# Replacements in an antibody Fv against a Cytophagales RNA-binding protein

The target was an RNA-binding protein from Cytophagales, or possibly one domain of it. Its site spanned a helix, the following loop and a turn between two strands. All structures and binding outcomes here were computed, not measured.

Target: MEKFTLQKDEDFIQLNDLMKVLNWVGSGGEAKQIILSEQVTVNGSIEMRVRRKLHSGDKVQWGDLSAEIS

Starting Fv: VH: EVQLQESGPSLVKPSQTLSLTCSVTGDSVTSAQRSWIRKFPGNKLEYMGYINLNGSTFYHPSLKSRISITRDTSKNQYYLQLNSVTTEDTATYYCASIQKGVWGAGTTVTVSS VL: DIVLTQSPATLSVTPGDSVSLSCRASQSIFRLLHWYQQKSHESPRLLIKYASQSVSGIPSRFSGSGSGTDFTLSINSVETEDFGMYFCQQLLSRLFTFGGGTKLEIK

Numbering is sequential along each chain. Binder residues are labelled heavy or light, and all others belong to the target. Each candidate was made from, and compared with, the reference: the best design so far.

## Heavy CDR-H3 and light CDR-L3

Against the reference, heavy Ser97Asp + heavy Gln99Arg + light Leu91Pro lost heavily on predicted affinity. Heavy Ser97 had rested against Asp64, and light Leu91 had grazed Gln39 and Trp62. Heavy Gln99 had lain along Trp62, Gly63 and Leu65 and hydrogen-bonded to Asp64. The candidate could not be placed reliably. An aspartate beside Asp64 might be repelled, but no single replacement could be blamed.

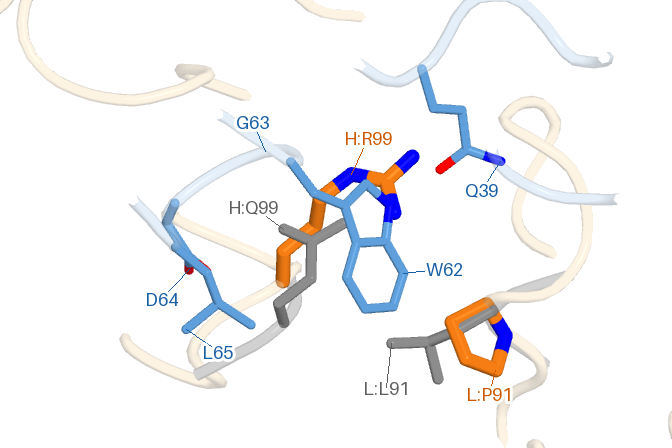
Heavy Gln99Arg and light Leu91Pro near target Gln39 and Trp62 to Leu65, laid onto the earlier pose, with old side chains gray, new ones orange and target residues blue. In every panel, a dashed line is a polar contact in that particular model; the description keeps to bonds found in a majority of the models.

The takeaway for light Ser93Asp was that predicted binding deteriorated. The serine had only brushed Gln39, and the candidate's pose was uncertain. So slight a contact did not explain the loss.

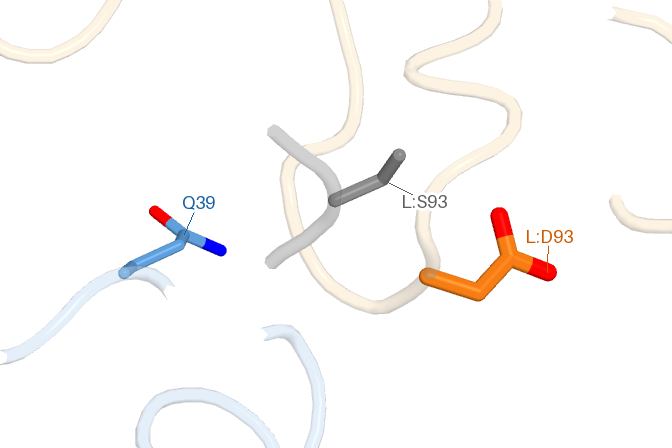
Light Ser93Asp beside target Gln39.

The heavy Gln99Arg candidate was predicted to lose much of its affinity. No dependable pose emerged to replace the glutamine's contacts from Trp62 to Leu65. Although Asp64 offered an opposite charge, the long, charged arginine apparently suited this turn less than a neutral amide that could bond to its backbone.

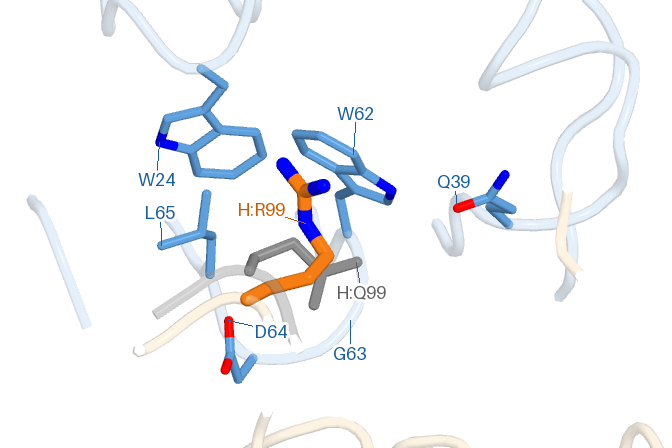
Heavy Gln99Arg laid onto the earlier pose, with target Trp24, Gln39 and Trp62 to Leu65.

With heavy Ile98Pro + light Arg94Leu, the target was expected to be held far more weakly. Heavy Ile98 had made a backbone hydrogen bond to Asp64, while light Arg94 had lain against Glu38 and Gln39 and formed a salt bridge with Glu38. The pose was unresolved. Proline restricts the backbone and leucine has no charge, so either could have contributed.

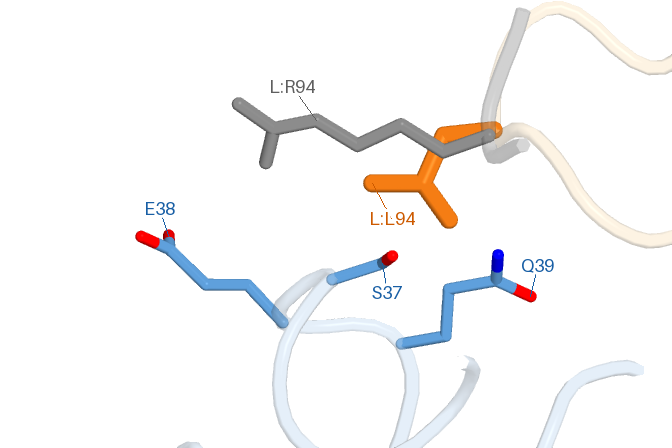
Light Arg94Leu near target Ser37, Glu38 and Gln39.

## The heavy loops and light CDR-L1

With heavy Asn54Asp + heavy Gln99Arg + light Arg31Lys, computed binding went down. Heavy Asn54 had bonded to the backbone of Gly44, and the backbone of light Arg31 to Glu30. Again no reliable pose was found. The loss was smaller than with heavy Gln99Arg alone, which the contacts could not explain.

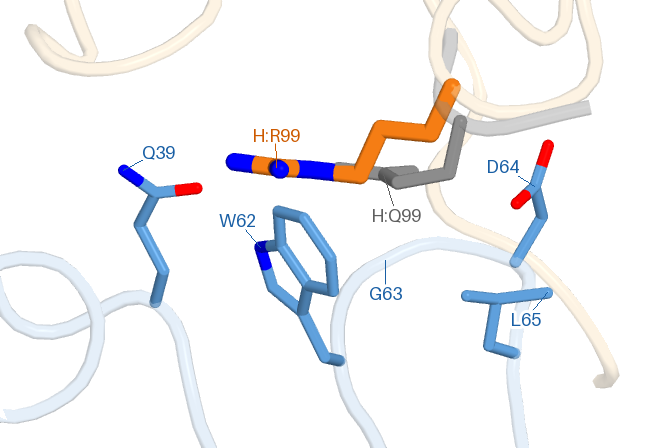
Heavy Gln99Arg laid onto the earlier pose, with target Gln39 and Trp62 to Leu65.

Predicted affinity for heavy Lys100Glu + light Arg31Tyr fell sharply. Heavy Lys100 had hydrogen-bonded to Asp64 and touched Leu65, and the candidate had no trustworthy placement. Both replacements removed a positive charge near an acidic target residue, Asp64 or Glu30, and the glutamate added a negative one. Electrostatics was a plausible cause, though neither replacement was isolated.

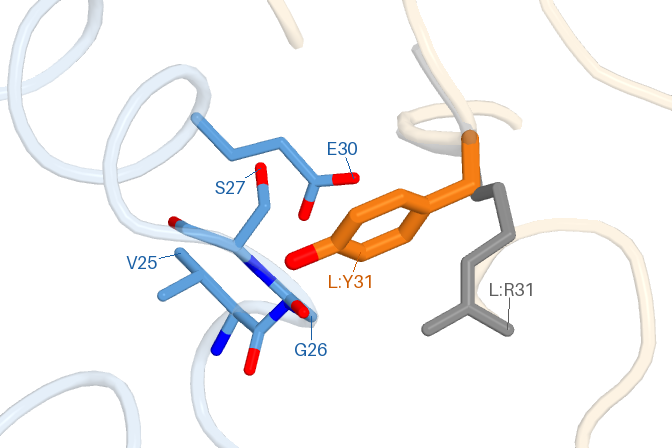
Light Arg31Tyr laid onto the earlier pose, near target Val25, Gly26, Ser27 and Glu30.

Light Phe30Tyr roughly tied with the reference on predicted affinity and was not kept. Both rings lay against Gly29, Glu30 and Gln33, where the glycine's lack of a side chain leaves room for a flat group on the helix. The added hydroxyl made no new hydrogen bond.

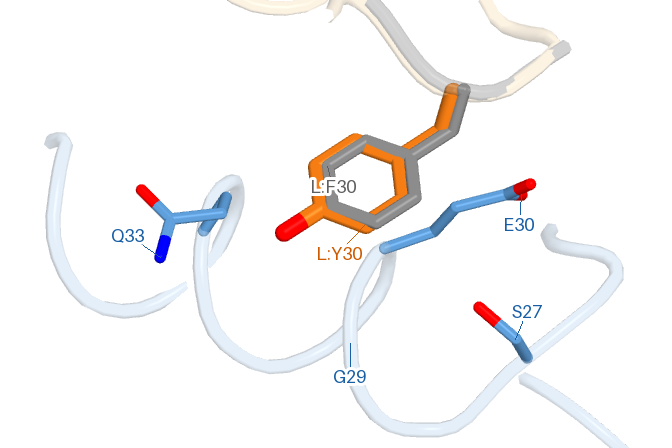
Light Phe30Tyr near target Ser27, Gly29, Glu30 and Gln33.

## The Glu38 loop and the Asp64 turn

For light Arg94Leu alone, modelled binding deteriorated. The pose became uncertain, and leucine could not reproduce the salt bridge to Glu38, which probably accounted for the loss. The larger drop with heavy Ile98Pro also present suggested that the proline had carried its own cost.

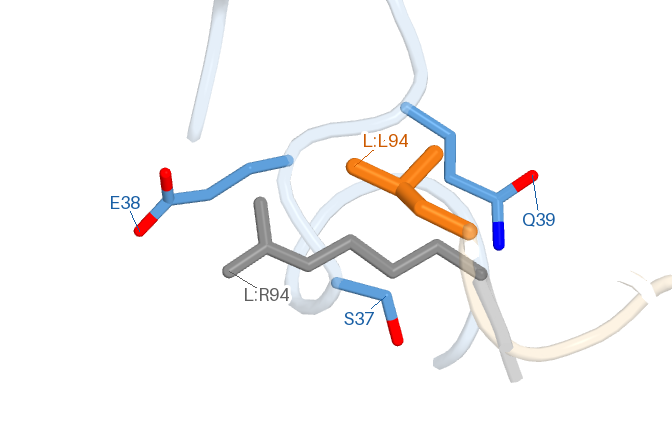
Light Arg94Leu with target Ser37, Glu38 and Gln39.

The heavy Gln99Thr + light Arg94Ser candidate was expected to lose a great deal of affinity, and it could not be positioned with confidence. Serine offered Glu38 no positive charge, and the short, branched threonine might not have reached the backbone of Asp64 as glutamine had. Their separate effects were unknown.

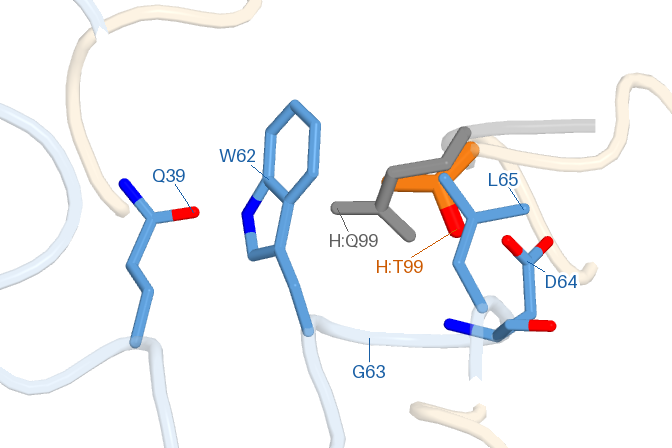
Heavy Gln99Thr laid onto the earlier pose, with target Gln39 and Trp62 to Leu65.

With heavy Leu53Gln + heavy Gln99Phe, the target was predicted to be held about as tightly, and the reference stayed. Heavy Leu53 had rested on Gln61, whereas the glutamine only skimmed Gln61 and Gly63. Heavy Phe99 lay against Gly63 and Asp64 without the old hydrogen bonds, and heavy Ala32 and heavy Gln33 lost their contacts with that turn.

In exchange, light Leu32 reached Trp62, and the backbones of light Leu91 and light Leu92 bonded to Gln39 and Ser37, respectively. The light chain's gains seemed to offset the heavy chain's losses, so glutamine was not indispensable at heavy position 99.

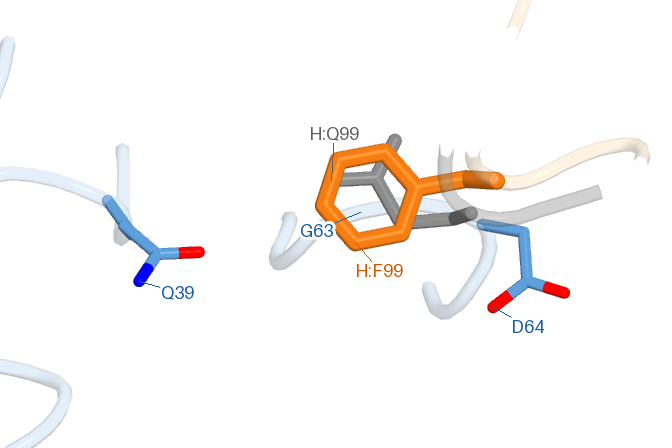
Heavy Gln99Phe with target Gln39, Gly63 and Asp64, the old binder laid onto the new pose.

## Around the helix and Trp62

With heavy Ser31His + heavy Ser97His + light Phe30Leu, computed binding dropped steeply. Heavy Ser31 had made no lasting contact, and the candidate yielded no credible pose. Histidine might have crowded Asp64 where heavy Ser97 had sat, or leucine might have covered the helix less well than a ring.

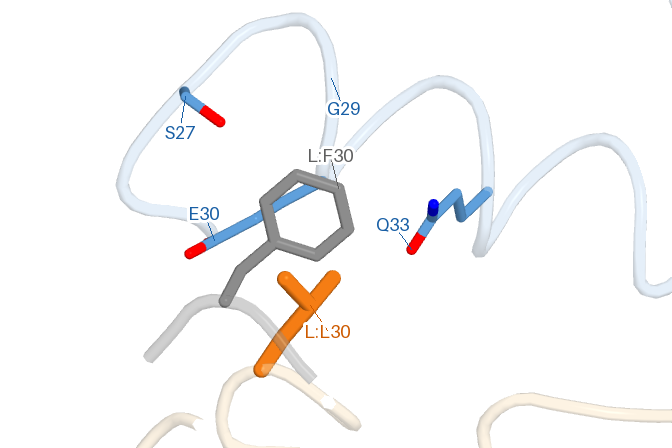
Light Phe30Leu near target Ser27, Gly29, Glu30 and Gln33.

Predicted affinity for light Tyr50Met rose greatly, and this candidate became the reference. The tyrosine had contacted Trp62, while the methionine reached both Trp62 and Val25. Backbone hydrogen bonds also appeared from light Leu91 to Gln39 and from light Leu92 to Ser37. A flexible, nonpolar side chain probably fitted this hydrophobic patch better than a rigid ring, letting CDR-L3 settle against the target.

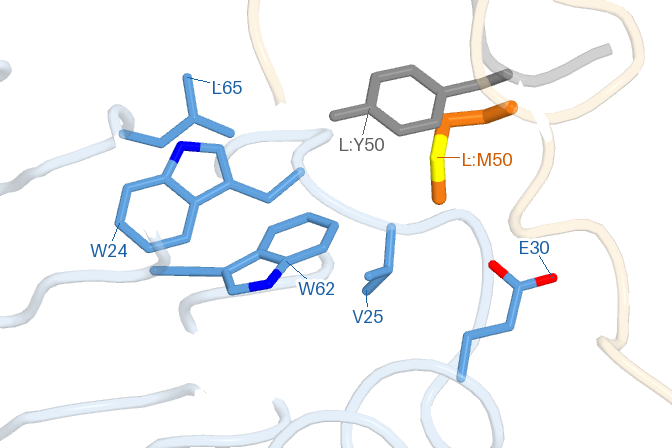
Light Tyr50Met among target Trp24, Val25, Glu30, Trp62 and Leu65.

## CDR-H3 and the light-chain contacts

Against the new reference, heavy Ile98Leu lost on predicted affinity. The backbone hydrogen bond to Asp64 dwindled to a faint contact, and light Phe96 came away from Gln39. Moving the side chain's branch point may have shifted the loop in this setting.

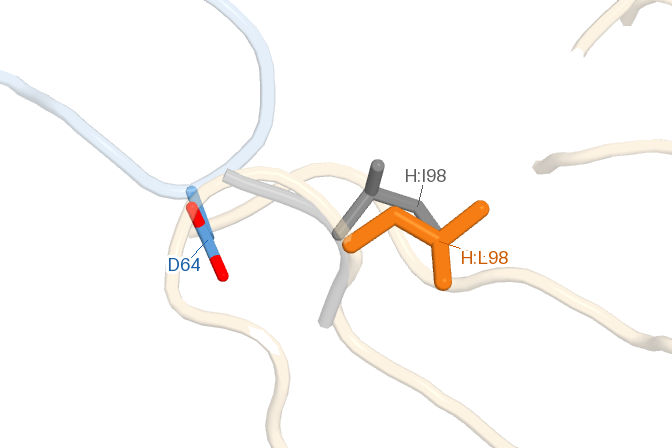
Heavy Ile98Leu beside target Asp64.

For light Arg31Ser + light Ser93Asp, predicted binding improved, and both were carried forward. In the reference, light Arg31 had only glanced off Glu30. The serine hydrogen-bonded to it through both backbone and side chain, as suits a small hydroxyl donor close to a carboxylate. Light Asp93 brushed Gln39 just as its predecessor had. The contacts pointed to light Ser31, especially as light Ser93Asp had fared poorly earlier, but light Arg31Ser was never tested alone.

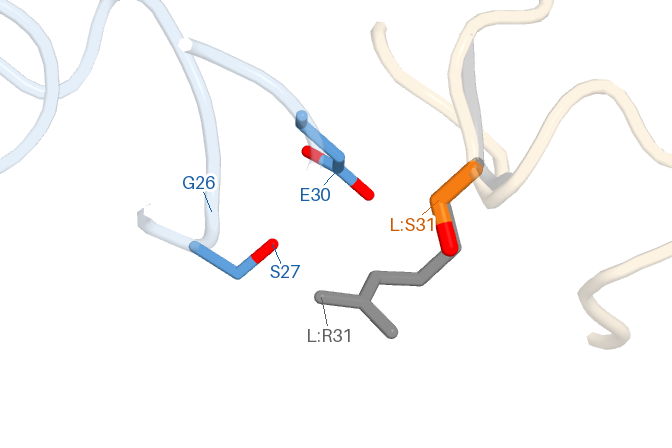
Light Arg31Ser near target Gly26, Ser27 and Glu30.

The heavy Ile98Leu + light Leu91Phe candidate was predicted to lose affinity by a wide margin. Heavy position 98 kept its backbone bond to Asp64, and light Phe91 kept the leucine's bond to Gln39 and its contact with Trp62. However, heavy Gln99 lost Gly63 and light Phe96 lost Gln39. The larger ring may have disturbed its neighbours, but these modest changes did not fully explain the drop.

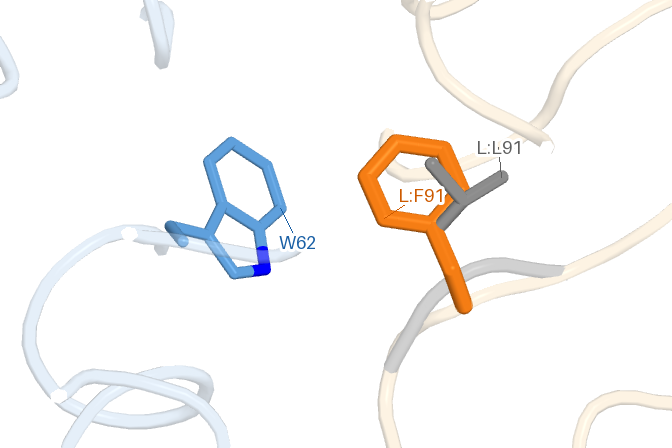
Light Leu91Phe beside target Trp62.

With heavy Ser97Pro + heavy Ile98Leu + light Leu92Ile, the target was expected to be held more tightly, and all three were kept. Heavy Pro97 made less contact with Asp64 than the serine had, while heavy Leu98 retained the backbone bond and also reached Gly63. Heavy Gln99 traded packing against Trp62 and Gly63 for a hydrogen bond to the backbone of Trp62.

Light Ile92 preserved the contact with Gln33 and the bonds to Ser37 and Gln39, and light Phe30 gained contact with Gly29. Proline may have shaped CDR-H3 so that the previously unhelpful leucine fitted, although the gain belonged to the three together.

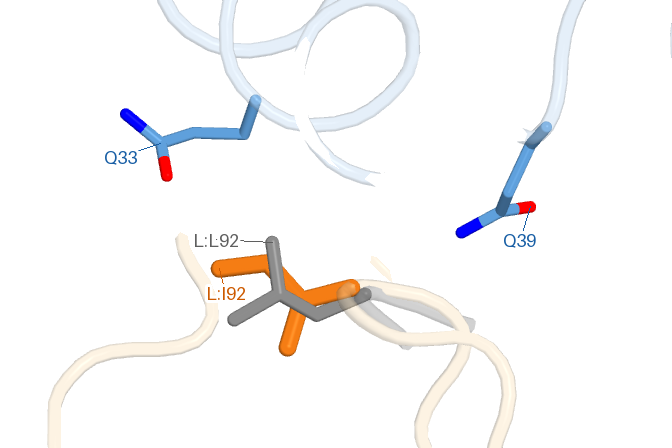
Light Leu92Ile with target Gln33 and Gln39.

## The complex and the site's preferences

That candidate was the best overall, with a confidently modelled interface and predicted binding far stronger than at the start. It carried heavy Ser97Pro + heavy Ile98Leu + light Arg31Ser + light Tyr50Met + light Leu92Ile + light Ser93Asp.

Final Fv: VH: EVQLQESGPSLVKPSQTLSLTCSVTGDSVTSAQRSWIRKFPGNKLEYMGYINLNGSTFYHPSLKSRISITRDTSKNQYYLQLNSVTTEDTATYYCAPLQKGVWGAGTTVTVSS VL: DIVLTQSPATLSVTPGDSVSLSCRASQSIFSLLHWYQQKSHESPRLLIKMASQSVSGIPSRFSGSGSGTDFTLSINSVETEDFGMYFCQQLIDRLFTFGGGTKLEIK

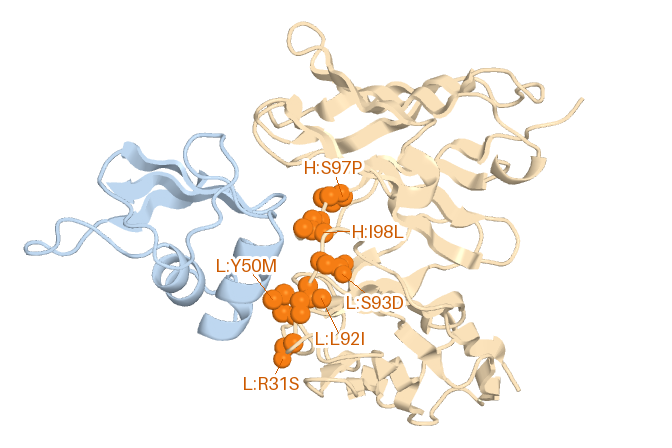
The whole final complex, target pale blue and binder pale orange, with side chains that differ from the start as orange spheres.

The predictions favored a flexible, nonpolar side chain at light 50 against Val25 and Trp62, the clearest single gain. Along the helix, they were compatible with either aromatic ring at light 30 and, in combination, favored a small polar residue at light 31 near Glu30. At the next loop, they favored arginine at light 94 for Glu38, with aliphatic residues at light 91 and 92 whose backbones bonded to Gln39 and Ser37.

The Asp64 turn was held largely through backbone hydrogen bonds from heavy 98 to 100, with glutamine and lysine retained at 99 and 100. Leucine at heavy 98 was favored only alongside heavy Pro97 and light Ile92. The predictions argued most directly against arginine at heavy 99 and against removing the charge at light 94. Acidic residues beside Asp64, proline at heavy 98, and proline or phenylalanine at light 91 also looked worth avoiding, though each was tested only with other replacements.